The target is a LuxR C-terminal-related transcriptional regulator from Actinomycetota, possibly a single domain of it.

Target sequence: MPEPLLEPLSESETRLLRYLPTNLSVPEIAEELYVAASTAKTHVKHIYGKLGVHSRAEAVERARALGLLAPSSLERR

Starting minibinder sequence: SPDAALEERFDELFDLADENPELAEEYLAVAREALRRFLRRHPDLDSPEAQQVINDYRGIEAGLIREIRAAQ

Predicted structure:
Amino acid sequence: MPEPLLEPLSESETRLLRYLPTNLSVPEIAEELYVAASTAKTHVKHIYGKLGVHSRAEAVERARALGLLAPSSLERR
Amino acid sequence: SPDAALEERFDELFDLADENPELAEEYLAVAREALRRFLRRHPDLDSPEAQQVINDYRGIEAGLIREIRAAQ
Repeated sequence: MPEPLLEPLSESETRLLRYLPTNLSVPEIAEELYVAASTAKTHVKHIYGKLGVHSRAEAVERARALGLLAPSSLERR
Repeated sequence: SPDAALEERFDELFDLADENPELAEEYLAVAREALRRFLRRHPDLDSPEAQQVINDYRGIEAGLIREIRAAQ
């Protein structure tokens, strides 16, 4: 049985997670979300903590494995 | 202060981790020490804010342990 997240992502963390597969920098993601860059970085740390990863690439990989991200082909549509 | 310096190094290593895998062992050591100091220093560990900080460190720690073991 796959291990669920110990703690679910917050609404703000879920919104930010959708930008992690893109080419946007964390400051650029912050601009998209209307938050300070430091706030966005804090959300990234929380996402990494909840996913049990330490890098952006791992975070995307883990989130896809858990079904938290749409496949890229679906994003085109 | 020495706590502020450690937290600053943690934040720097957070930014460097993707491009600098050779730093993984230092990053793990810094993350562990930062959590240890937070647990000793923080007055209200039951607060949601403190629990989020603990979870952040523990999750990053887990990712680093996997990376270091995979490199062996």

All structures and binding outcomes here are computed predictions, not measurements.

## Step 1

Problem: Binder D18, in helix 1, rests against target S55, and binder Q52, in helix 3, against target H46. What affinity change is expected from D18P+Q52N?

Solution: A decrease is predicted, so the starting design remains the current lead. No reliable bound arrangement emerges. Proline may disturb helix 1, but either swap could be responsible.

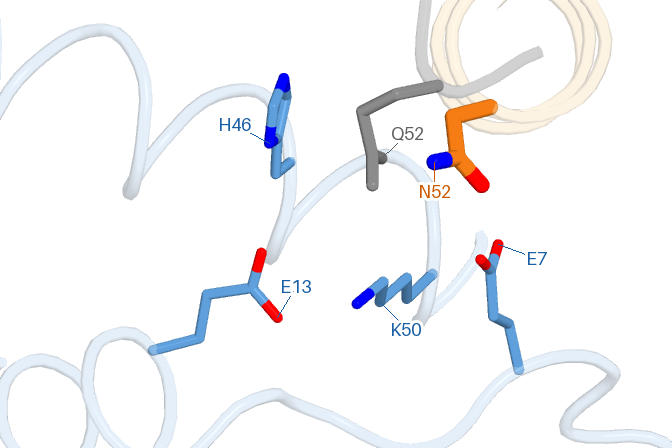
Binder swap Q52N, with the old side chain gray, the new one orange, and target E7, E13, H46 and K50 blue. Only one of the repeated predictions is pictured each time, with dashes for its possible hydrogen bonds; the text follows the consensus of the predictions, so the two can differ.

## Step 2

Problem: Binder H42 lies in a loop and makes no lasting target contact. Does H42P damage the interface?

Solution: No, predicted binding benefits, and this variant becomes the current lead. P42 also stays off the target, while binder E67 now packs against target H54. Proline may stiffen the loop and help position the helices.

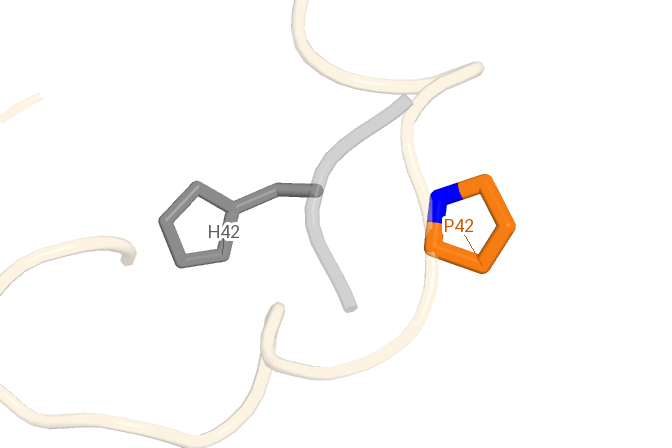
Binder swap H42P, with no target residue close enough to draw.

## Step 3

Problem: In binder helix 3, N55 grazes target G49 and K50, while E67 packs against and hydrogen-bonds to target H54. Could N55T+E67G boost affinity?

Solution: Yes, a boost is predicted, and both swaps join the current lead. T55 sits more snugly against target G49 and K50. G67 loses contact with target H54, which gains a hydrogen bond to the backbone of binder G63. Threonine's methyl group may improve packing, or glycine may make room for the histidine; their contributions cannot be separated.

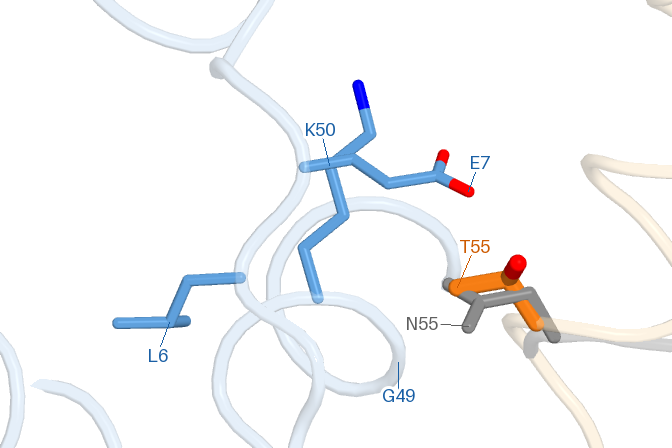
Binder swap N55T beside target L6, E7, G49 and K50.

## Step 4

Problem: Binder L64, in helix 3, lies against target H54. Is binding gained or reduced with L64R?

Solution: Predicted binding is greatly reduced, and the current lead stays. The variant cannot be placed confidently on the target. A long, charged arginine probably fits against the histidine ring less well than a nonpolar leucine.

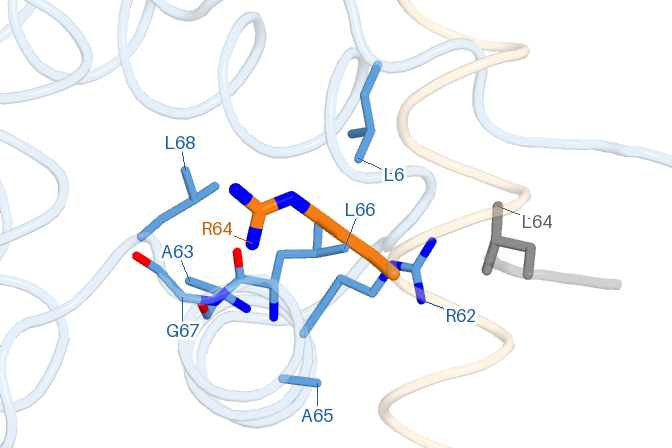
Binder swap L64R overlaid on the earlier design's pose, with target L6, R62, A63, A65, L66, G67 and L68.

## Step 5

Problem: Binder D15, in helix 1, forms a salt bridge with target K41, and binder A62, in helix 3, brushes target G52. Is D15N+A62I a tighter or looser binder than the current lead?

Solution: Much looser, as modelled, so neither swap is kept. N15 only grazes target K41, I62 still brushes target G52, and binder R66 loses a salt bridge to target E58. Removing the negative charge is a plausible cause, though the bulkier isoleucine may contribute.

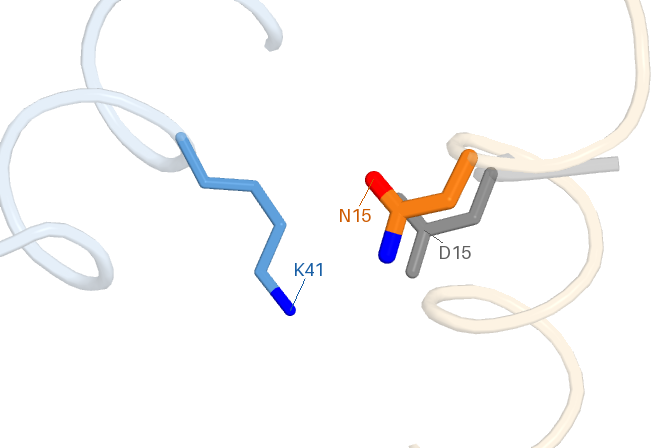
Binder swap D15N beside target K41.

## Step 6

Problem: Binder D15 pairs with the positive charge of target K41. What affinity change is expected from D15Y alone?

Solution: A large predicted decrease, so D15 stays. Tyrosine packs against target K41 but cannot form the salt bridge. Together with step 5, this suggests that charge matters more here than contact alone.

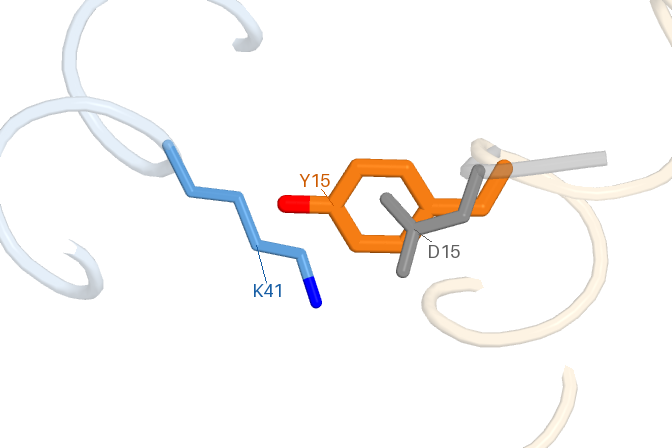
Binder swap D15Y beside target K41.

## Step 7

Problem: Binder D11, in helix 1, forms a salt bridge with target K45. Does D11Q harm the interface?

Solution: Yes, predicted binding suffers badly, and the swap is dropped. The variant finds no dependable position on the target. Glutamine can hydrogen-bond but is neutral, so the lost attraction to lysine is a likely cause.

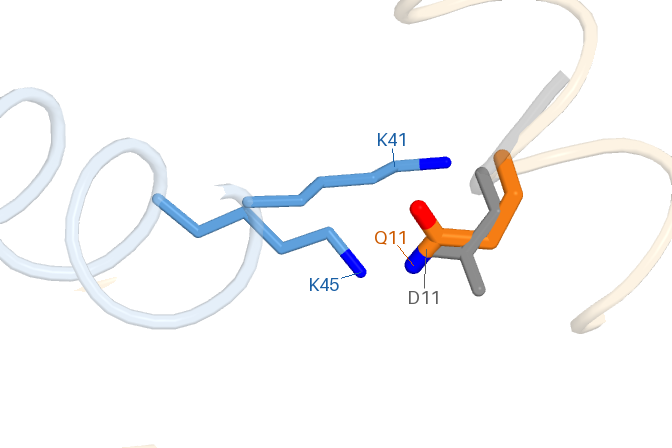
Binder swap D11Q overlaid on the earlier design's pose, with target K41 and K45.

## Step 8

Problem: Binder Q52 leans on target H46 from helix 3. Could Q52S strengthen binding?

Solution: No, it is expected to weaken binding, and the current lead stands. Serine makes only glancing contact with target H46. Like asparagine in step 1, it is shorter than glutamine, suggesting that this position needs reach.

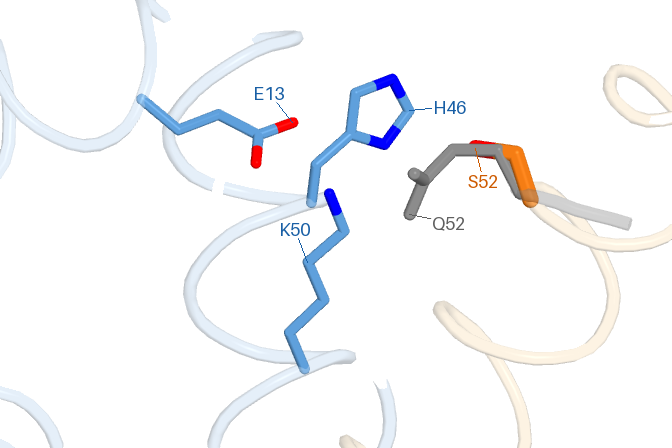
Binder swap Q52S beside target E13, H46 and K50.

## Step 9

Problem: In binder helix 1, D11 pairs with target K45, and F14 nestles among target K41, V44, K45 and Y48. Is binding gained or reduced with D11E+F14E?

Solution: Computed binding is sharply reduced, and both swaps are discarded. No convincing complex is predicted. Despite the nearby lysines, the surface around binder F14 offers nonpolar carbon that probably suits a ring better than a charge. Lengthening binder D11 may also hurt.

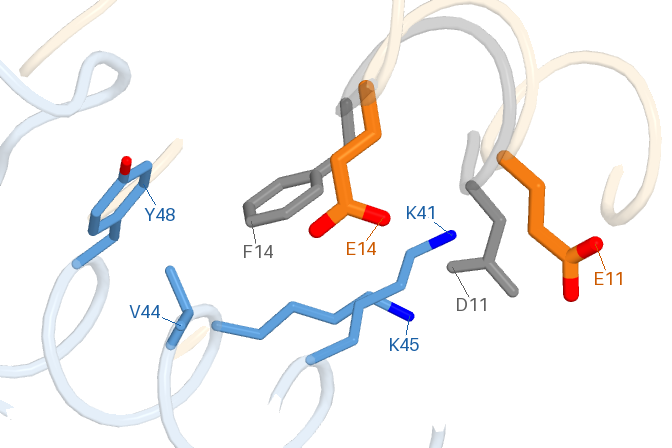
Binder swaps D11E+F14E overlaid on the earlier design's pose, with target K41, V44, K45 and Y48.

## Step 10

Problem: Binder D18 sits against S55 in a target loop. Relative to the current lead, does D18T bind more tightly or more loosely?

Solution: Far more loosely in the prediction, so D18 stays. T18 keeps no steady contact, binder D56 stops packing against target K45, and binder R66 loses its salt bridge to target E58. These distant losses suggest that aspartate helps seat the whole binder.

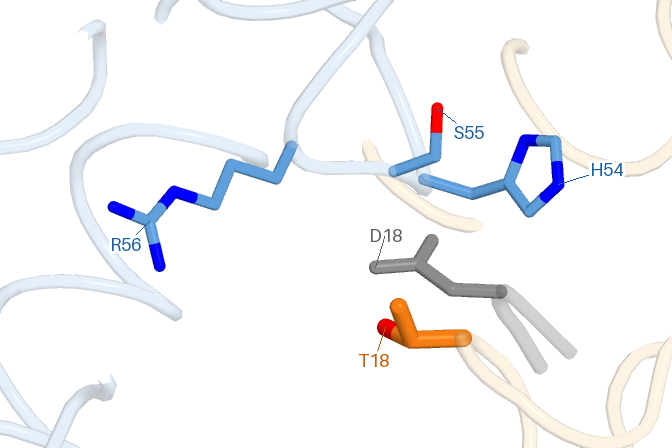
Binder swap D18T beside target H54, S55 and R56.

## Step 11

Problem: Binder F14 contacts target K41, V44, K45 and Y48. The backbone of binder G63, in helix 3, hydrogen-bonds to target H54 and to the backbone of target G52. How is affinity expected to change with F14L+G63P?

Solution: It is predicted to fall steeply, and the current lead is retained. The binder's placement becomes uncertain. Leucine may cover the nonpolar patch less fully, while proline lacks a backbone NH and may bend helix 3. Either could explain the loss.

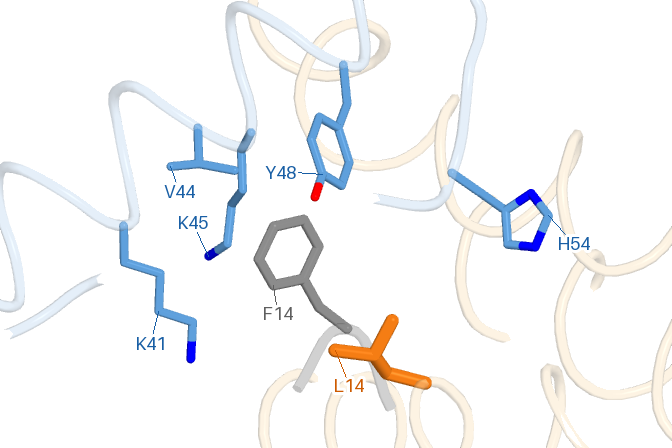
Binder swap F14L overlaid on the earlier design's pose, with target K41, V44, K45, Y48 and H54.

## Step 12

Problem: Binder D56, in helix 3, packs against target K45 and H46 and hydrogen-bonds to the latter. Does D56E damage the interface?

Solution: Yes, modelled binding suffers severely, so D56 stays. No bound position can be assigned with confidence. Since the charge is unchanged, glutamate's extra length probably fits poorly.

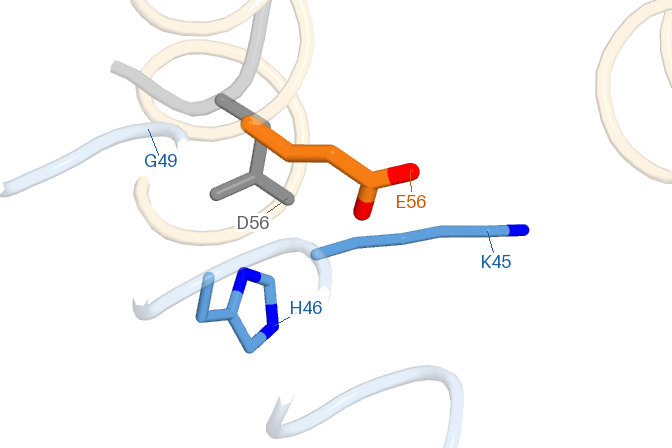
Binder swap D56E overlaid on the earlier design's pose, with target K45, H46 and G49.

## Step 13

Problem: Binder E19, in helix 1, and E61, in helix 3, have no consistent target contacts. Could E19D+E61A boost affinity?

Solution: Yes, predicted affinity rises, and this variant becomes the current lead. Neither new residue engages the target, so contacts do not explain the gain. An indirect effect on the binder's fold or charge is possible.

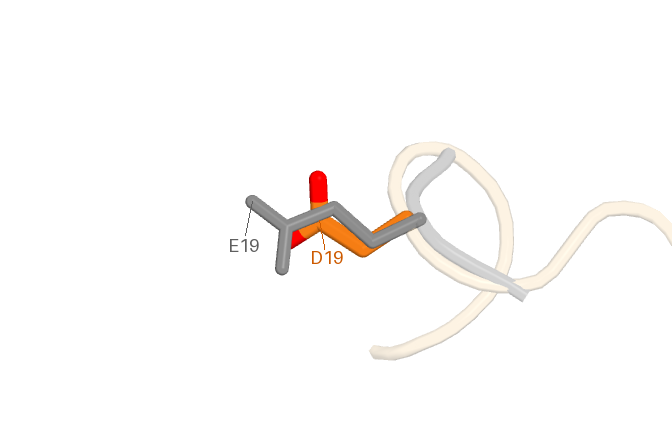
Binder swap E19D, with no target residue near enough to show.

## Step 14

Problem: Binder A5, in helix 1, has no stable target contact, while binder D56 touches target K45 and H46. Is binding gained or reduced with A5E+D56T?

Solution: Neither; predicted binding is about the same, and the current lead stays. E5 remains off the target, and T56 keeps target K45 but loses H46. Binder T55 trades packing against target G49 for target E7. A short side chain may be enough at binder position 56.

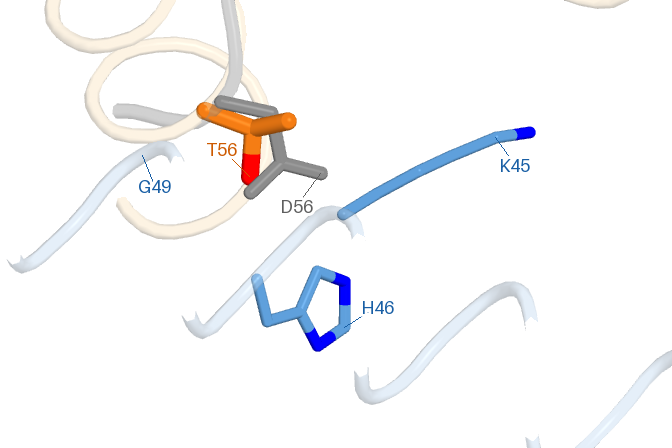
Binder swap D56T beside target K45, H46 and G49.

## Step 15

Problem: Binder L6, in helix 1, makes no sustained contact with the target. Is L6A a tighter or looser binder than the current lead?

Solution: It is predicted to be much looser and is not kept. The variant has no well-defined placement on the target. Interface contacts offer no explanation, but leucine may support the packing between the binder's own helices.

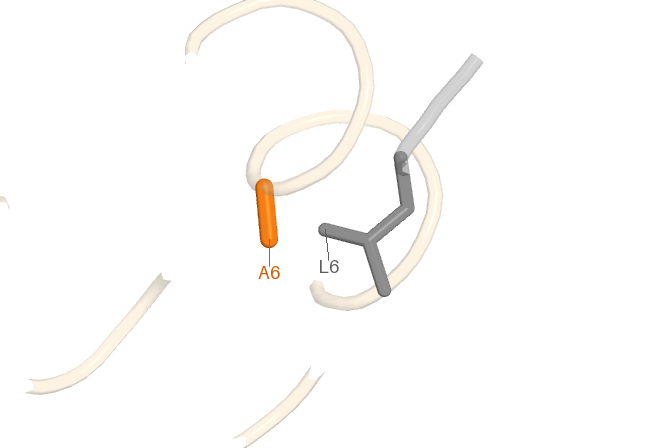
Binder swap L6A overlaid on the earlier design's pose, with no target residue close enough to draw.

## Step 16

Problem: Binder D56 rests against target K45 and H46, hydrogen-bonding to the histidine. What affinity change is expected from D56T alone?

Solution: None to speak of is predicted, so the current lead stands. T56 again packs only against target K45. Binder Q52 gains a hydrogen bond to target K50, and binder T55 loses its packing against target G49. With threonine tolerated and glutamate not, length seems to matter more here than charge.

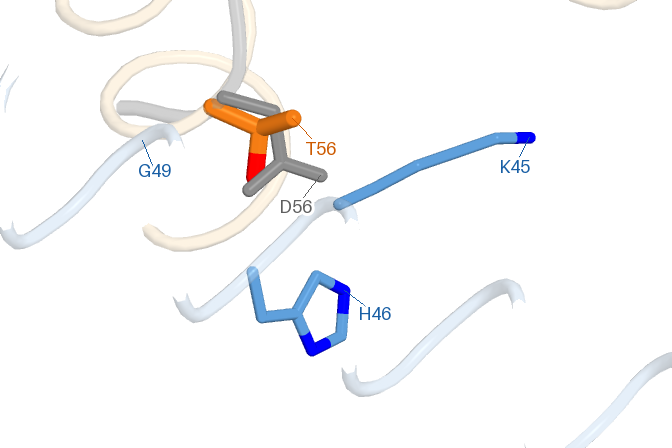
Binder swap D56T with target K45, H46 and G49.

## What the predictions favor

The best design comes from step 13 and carries E19D+H42P+N55T+E61A+E67G. It is predicted to bind far better than the start, with a confidently modelled interface.

Final sequence: SPDAALEERFDELFDLADDNPELAEEYLAVAREALRRFLRRPPDLDSPEAQQVITDYRGIAAGLIRGIRAAQ

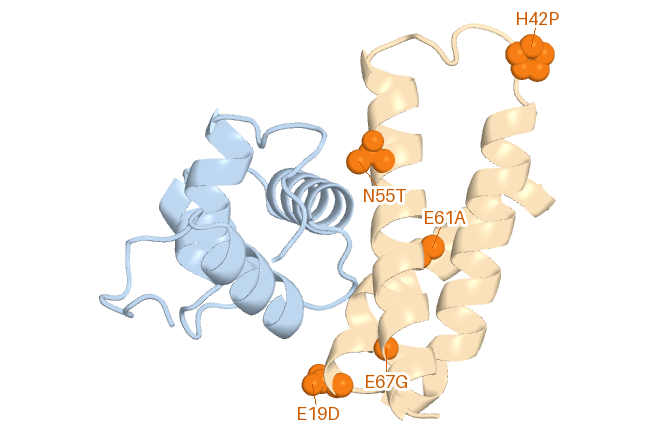
The final complex, with the target pale blue, the binder pale orange, and side chains that differ from the start as orange spheres.

On binder helix 1, the predictions favor an aromatic ring flanked by aspartates. F14 covers target K41, V44, K45 and Y48, although it is never swapped alone. Binder D11 and D15 form salt bridges with target K45 and K41 respectively, and binder D18 meets target S55 and the backbone of target R56.

On binder helix 3, they favor a close fit: a long polar Q52 reaching target H46, T55 against target G49 and K50, and a short aspartate or threonine at position 56. Nonpolar binder I60 and L64 meet target H54, with I60 also touching target Y48. Binder G63 and R66 hydrogen-bond to the backbone of target G52.

Away from the interface, the predictions favor binder P42, L6 and the pair E19D+E61A. They argue against removing the charge at binder positions 11, 15 or 18, shortening Q52, lengthening D56 and putting arginine at 64. Replacing F14 or placing proline in these helices also looks unfavorable, though that evidence comes only from combined swaps.